# Nanobody mutations against a bacterial blue copper protein

The target is a bacterial blue (type 1) copper domain-containing protein, possibly just one domain of it.

Target sequence: MKKIFIPLIASMFFFSTCAKEDENDPENASVSLSDNATTFSVTVSSGKYHLDGSSNPSLKLKRGYVYYFDATDSTTSSHPLLLSSSSSGGNTSGEYTNGVTNSQTENGTLTFQVPSDAPSTLYYVCGNHSGMGGEINISD

Starting nanobody, numbered sequentially rather than by an antibody scheme: QVQLVESGGGLVQAGGSLRLSCAASGSISSFVLMGWYRQAPGKQRELVAAIDKGGNINYADSVKGRFTLSRDNAKNTVYLQMNSLKPEDTAVYYCNVVTKRNYWGQGTQVTVSS

Backbone model:
Amino acid sequence: MKKIFIPLIASMFFFSTCAKEDENDPENASVSLSDNATTFSVTVSSGKYHLDGSSNPSLKLKRGYVYYFDATDSTTSSHPLLLSSSSSGGNTSGEYTNGVTNSQTENGTLTFQVPSDAPSTLYYVCGNHSGMGGEINISD
Amino acid sequence: QVQLVESGGGLVQAGGSLRLSCAASGSISSFVLMGWYRQAPGKQRELVAAIDKGGNINYADSVKGRFTLSRDNAKNTVYLQMNSLKPEDTAVYYCNVVTKRNYWGQGTQVTVSS
Repeated sequence: MKKIFIPLIASMFFFSTCAKEDENDPENASVSLSDNATTFSVTVSSGKYHLDGSSNPSLKLKRGYVYYFDATDSTTSSHPLLLSSSSSGGNTSGEYTNGVTNSQTENGTLTFQVPSDAPSTLYYVCGNHSGMGGEINISD
Repeated sequence: QVQLVESGGGLVQAGGSLRLSCAASGSISSFVLMGWYRQAPGKQRELVAAIDKGGNINYADSVKGRFTLSRDNAKNTVYLQMNSLKPEDTAVYYCNVVTKRNYWGQGTQVTVSS
């Protein structure tokens, strides 16, 4: 029965937000483990975000983990990337900033440290264009 | 595969300045972010400042205007110039490098006395 996550050397004790086993190692170590930084390479084409080459993909993220949206590509100019409670985009209504660094980034990197109390559904959207973005499913 | 060497912490009076340094070596050409987090006792580790590969720098609101992050690309070193320090800035400061993995320094204590 594989119900137990292996407690791995994690990248961070930077948050004891949930007192859970942090798979990121916080202690001066390049220790391998489940503390892989999950990064998404973000580009824009045809009015859509492409994350690692997939057009407007749905994402599955976990509470207590940190995710990086690398939107440094020049195609992200004029496409401020944000997280939101609304799927619509085209504005910043419903912007979700808890655990988020550099929201509304263009040519930059958005970091999302998923809070323990994050809703089960969020969206990434463009602040300027409706229909650009995708659903974020958040689980434990 | 990534080694981080931090320096520059210490004790300083409120209103004073410190400069932190973090030299990164190893497989860092594909970094996503480099920067600093801090953790005060009983608190969560929080972002202080980070720079991405495009040179964009993001600061926590609590340090904007007082702290300056810079990077020496030739040395793969990031610096945190901390000015106008307040007792609330007292924490262990951790260098952070993000590639496909999170790498953390050992931490350096910064103590700001009133």

All structures and outcomes here come from computation, not from binding measurements.

## The CDR loops and the target's strands

What happens when the binder takes L to I at position 33 (CDR1), with T to N at position 99 and N to Y at position 102 (CDR3)?

Result: Predicted binding is reduced, and the starting design remains the incumbent, or best so far. Originally, L33 rests against target Y68 and T109, T99 grazes target T39, and binder N102 hydrogen-bonds to Y68. The mutant cannot be placed reliably, and no single mutation can be blamed.

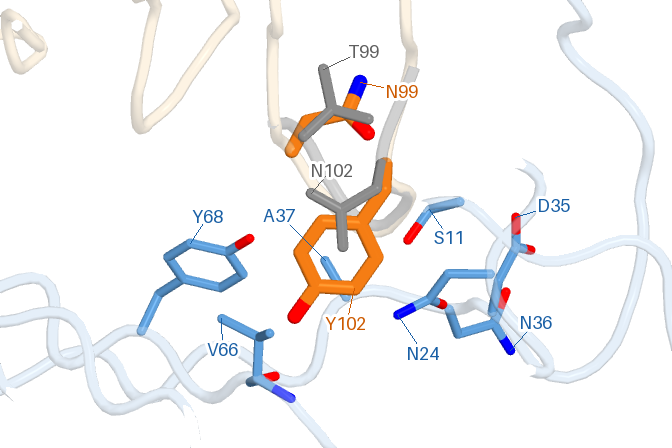
N to Y at position 102 and T to N at position 99 are overlaid on the earlier pose near target D35 and Y68, with old side chains gray, new ones orange and target residues blue. Dashes in these pictures mark polar contacts in a single prediction; some don't hold up in repeat predictions, and the text doesn't count them.

How about G to L at position 54 (CDR2), V to I at position 98 and R to F at position 101 (both CDR3)?

Result: Predicted binding is essentially unchanged, so the incumbent stays. L54 packs against target T72 and N107, where glycine only brushed T72, and I98 keeps valine's contact with target Y68. F101 gives up a salt bridge to target D35, and the shifted pose loses hydrogen bonds to T109 and Y68. Gains and losses may cancel.

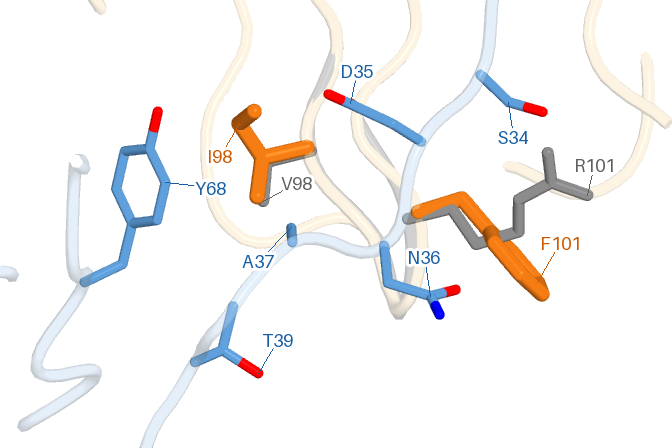
R to F at position 101 and V to I at position 98 appear near target D35, A37 and Y68.

What does K to Y at position 53, in CDR2, do?

Result: The mutant underperforms badly in silico. K53 forms a salt bridge with target D70 and leans on T72, whereas tyrosine yields no dependable pose. A bulky, neutral ring probably suits this acidic spot less than a flexible, positive chain.

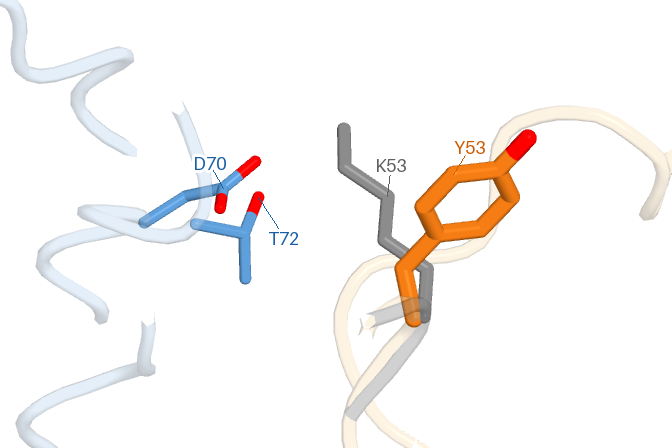
K to Y at position 53 is shown beside target D70 and T72.

What follows from D to S at position 52 and N to Q at position 58 (CDR2), with T to I at position 99?

Result: The set is predicted to be harmful. Binder D52 packs against target T72 and hydrogen-bonds to T109's side chain and backbone; serine merely skims T72. Q58 adds hydrogen bonds to target T109 and T111, and I99's backbone adds one to T39, but the pose moves and K53 loses its salt bridge. The new bonds apparently fail to compensate.

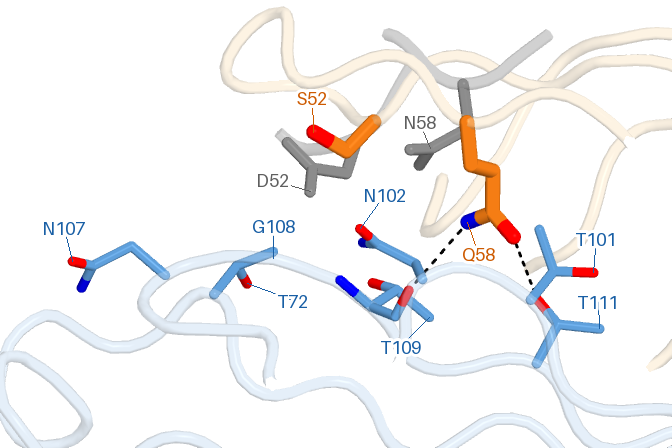
N to Q at position 58 and D to S at position 52 appear near target T72, T101 and T109.

How does N to Y at position 102 fare alone?

Result: Predicted binding is reduced. Asparagine's hydrogen bond to target Y68 gives way to an uncertain pose, perhaps because the rigid ring fits poorly. This mutation may account for some of the first mutant's loss.

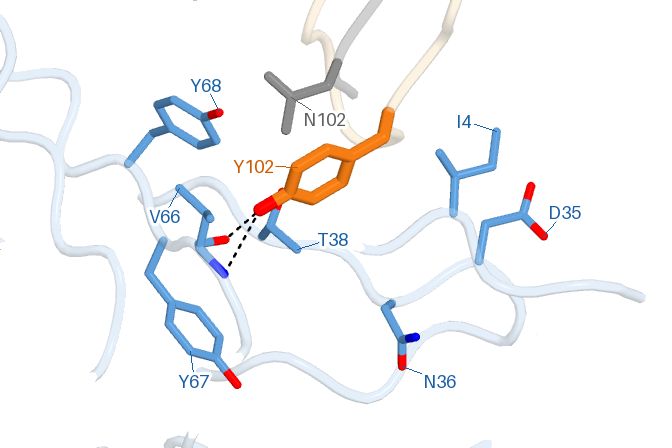
N to Y at position 102 is drawn with target D35, V66 and Y68.

And D to Y at position 52?

Result: Predicted binding is sharply reduced, and no reliable complex emerges. Tyrosine is probably too large to reproduce the short aspartate's hydrogen bonds to target T109.

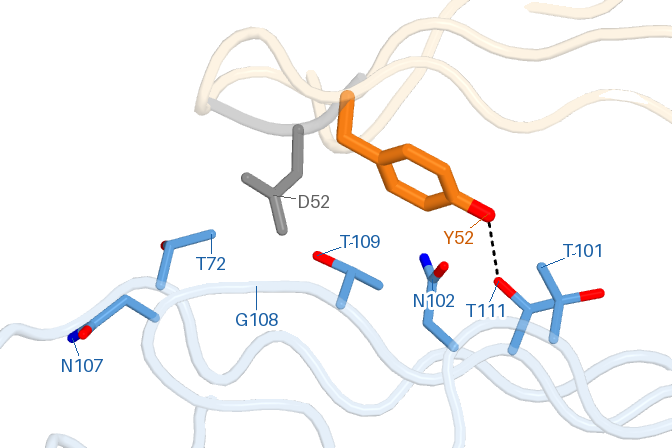
D to Y at position 52 is shown near target T72 and T109.

What if L to M at position 33, D to S at position 52 and R to K at position 101 come together?

Result: This combination is predicted to be very harmful. It alters the binder's packing on target Y68, its hydrogen bonds to T109 and its salt bridge to D35 at once. Without a trustworthy pose, the effects cannot be separated.

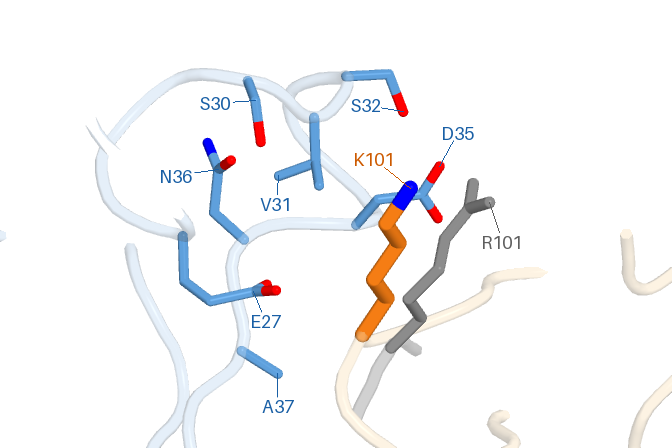
R to K at position 101 appears near target D35 and A37.

What comes of N to Q at position 102?

Result: The mutant outperforms the starting design in silico and becomes the incumbent. Q102 keeps the hydrogen bond to target Y68 and adds packing against D35, A37 and Y68. The pose adjusts, and binder framework residue Y37 also bonds to Y68. One extra methylene seems to give the amide useful reach without tyrosine's bulk.

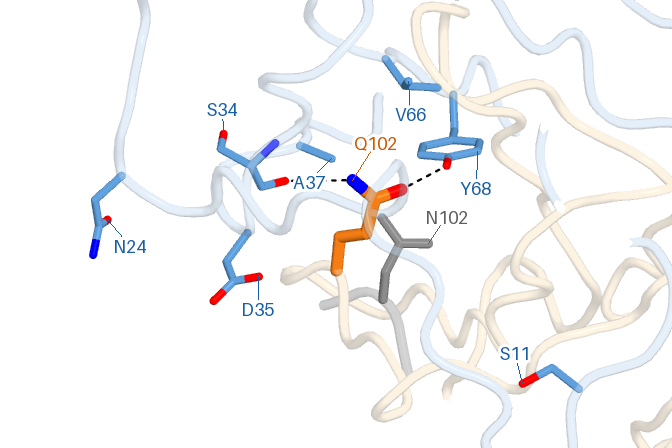
N to Q at position 102 is drawn with target D35, A37 and Y68.

## The flanks of CDR2 and CDR3

What is the effect of Y to L at position 59, in CDR2?

Result: It is predicted to be harmless, but is not adopted. Neither residue contacts the target steadily. As the pose shifts, binder N58 gains a hydrogen bond to target T109's backbone, while binder D52's packing on T109 and K53's salt bridge disappear. That bridge alone is therefore unlikely to explain tyrosine's large cost at position 53.

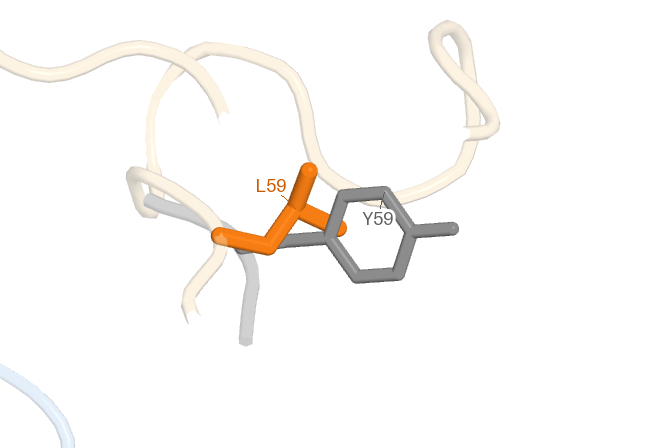
Y to L at position 59 is shown with no target residue close enough to draw.

How does N to D at position 96, in CDR3, fare?

Result: It underperforms in silico. N96 only grazes target Y68, and aspartate makes no lasting contact. The pose shifts, costing binder D52 its packing and a hydrogen bond with target T109. Added negative charge may be unwelcome near this acidic target.

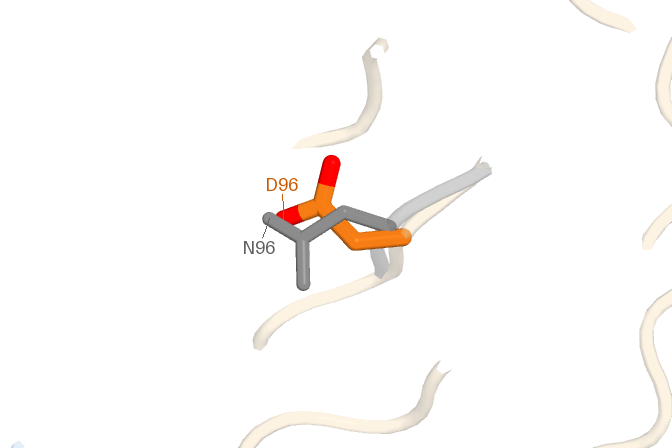
N to D at position 96 is shown with no target residue nearby.

What about N to M at position 96?

Result: Predicted binding is about unchanged, and the incumbent stands. Methionine also loses the faint contact with target Y68, suggesting that aspartate's cost comes from its charge rather than that loss.

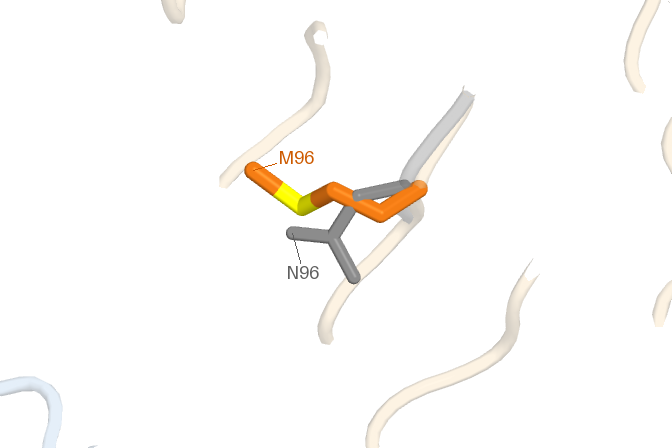
N to M at position 96 appears without neighboring target residues.

## Across the binding face

What do V to A at position 32 and L to S at position 33 (CDR1) do alongside K to M at position 100 (CDR3)?

Result: Predicted binding is greatly reduced, with no credible pose. In the incumbent, V32 packs against target T39 and D70, L33 covers Y68 and T109, and K100 forms a salt bridge with the target's D52. Shrinking both CDR1 side chains plausibly hollows out the interface, though neither mutation is tested alone.

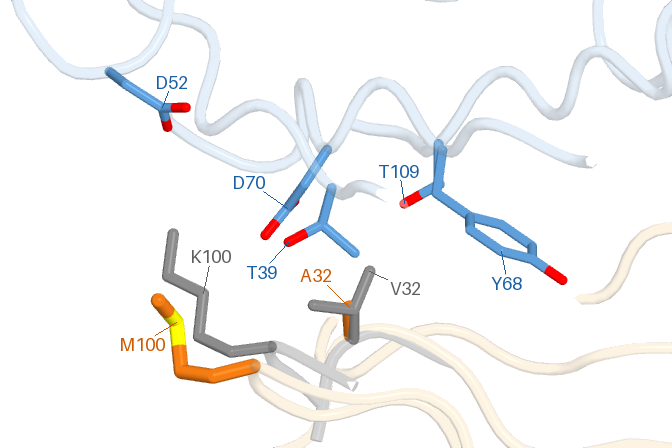
V to A at position 32 and K to M at position 100 are overlaid on the earlier pose near target T39, D52 and D70.

How do G to N at position 54, Y to L at position 59 and K to S at position 100 fare together?

Result: Predicted binding is improved, and all three enter the incumbent. Where glycine hardly met the target, N54 packs against T72 and hydrogen-bonds to the backbones of T72 and N107. L59 still makes no steady contact, and S100 trades the salt bridge for a slight touch on target A37. N54's bonds are a plausible cause, but no mutant isolates them.

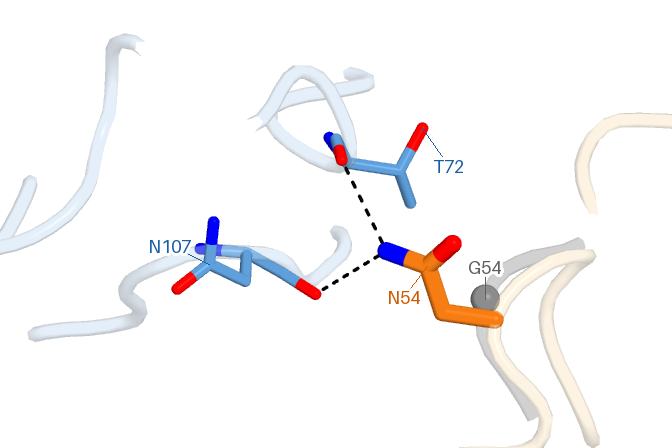
G to N at position 54 is drawn with target T72 and N107.

What happens with V to T at position 32, L to I at position 33 and R to K at position 101?

Result: The mutant falls far below the incumbent in silico. The pose shifts, yet T32 and I33 keep the same target partners, and K101 loses only a marginal contact with target A37. The contacts do not explain so large a drop.

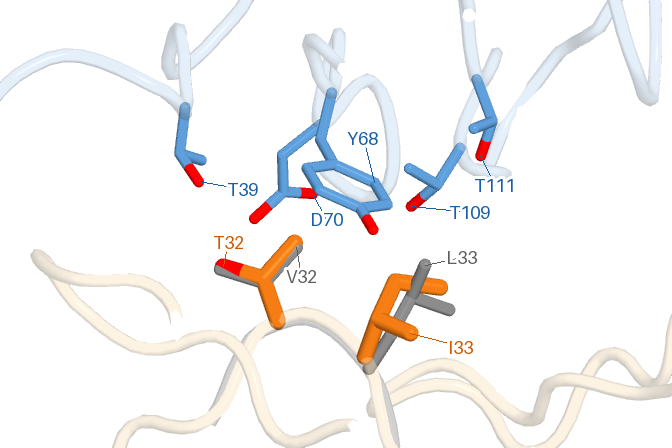
V to T at position 32 and L to I at position 33 appear near target T39, Y68, D70 and T109.

And L to M at position 33, T to P at position 99 and R to K at position 101?

Result: Together they are predicted to be severely harmful. M33 still meets target Y68 and T109, but K101 loses contact. So does P99, where threonine's backbone had hydrogen-bonded to target T39; proline has no backbone NH to donate. Q102 also loses its bond to Y68, although binder N96 gains one. The lost bonds may contribute, but the blame cannot be apportioned.

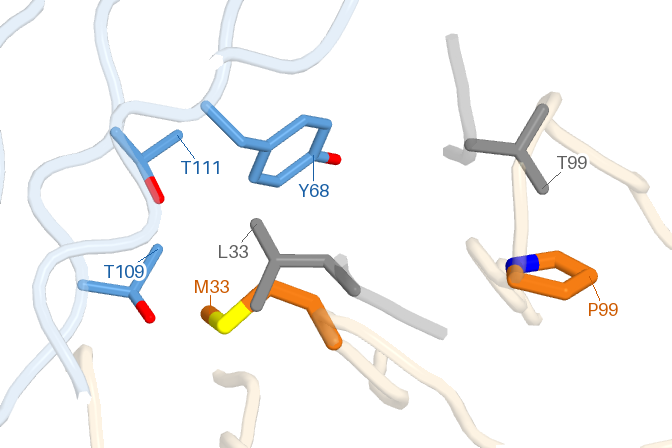
L to M at position 33 and T to P at position 99 are shown with target Y68, T109 and T111.

## The edges of the interface

What does N to L at position 58 do?

Result: This mutant outperforms the incumbent in silico and replaces it. Binder N58 touches only target T101 by this stage, whereas leucine, in an adjusted pose, packs against both T101 and N102 of that target loop. Nonpolar packing seems to suit this spot.

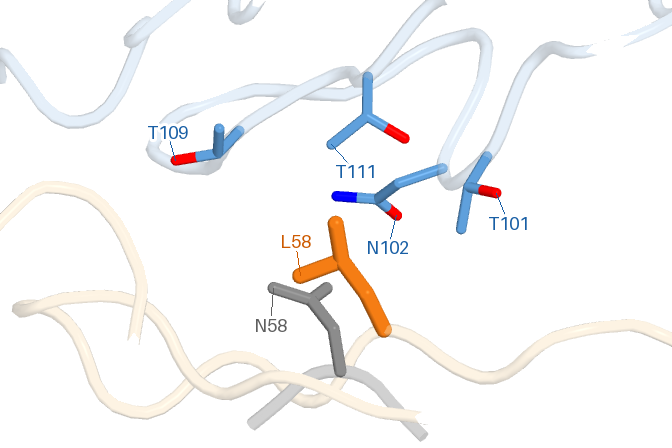
N to L at position 58 is drawn with target T101, N102 and T109.

How about Y to R at position 103, in CDR3?

Result: Predicted binding is roughly unchanged, and the incumbent is kept. The pose moves, but neither side chain engages the target consistently, which may explain the tolerance.

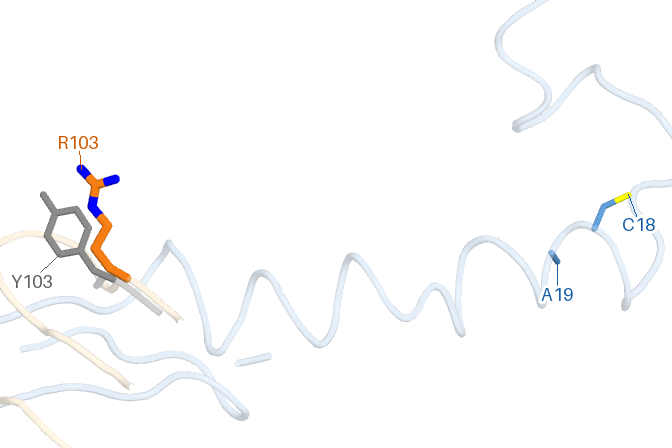
Y to R at position 103 appears near target C18 and A19.

## What this target wants

The best design carries G to N at position 54, N to L at position 58, Y to L at position 59, K to S at position 100 and N to Q at position 102. It far outperforms the start in silico, with a confidently modelled interface.

Final sequence: QVQLVESGGGLVQAGGSLRLSCAASGSISSFVLMGWYRQAPGKQRELVAAIDKNGNILLADSVKGRFTLSRDNAKNTVYLQMNSLKPEDTAVYYCNVVTSRQYWGQGTQVTVSS

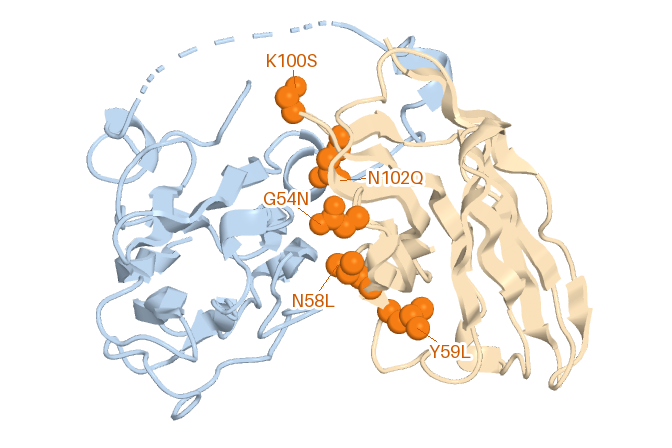
The final complex shows the target in pale blue, the binder in pale orange and the mutated side chains as orange spheres.

The predictions favor surrounding target Y68 with nonpolar packing from binder L33 and V98 and hydrogen bonds from Y37 and Q102, while V32 covers target T39 and D70. In CDR2, they favor a short hydrogen-bond acceptor, D52, at target T109 and a flexible positive residue, K53, at D70. The amides of binder N54 and N56 bond to the target backbone around T72 and N107, and the leucines at 47 and 58 pack against the T101 loop. Binder positions 59 and 103 appear tolerant.

The predictions disfavor tyrosine at binder positions 52, 53 and 102, and aspartate at 96. Every mutant that replaces L33, including all those with R to K at position 101, also underperforms in silico, but these mutations never occur alone, so their individual costs remain uncertain.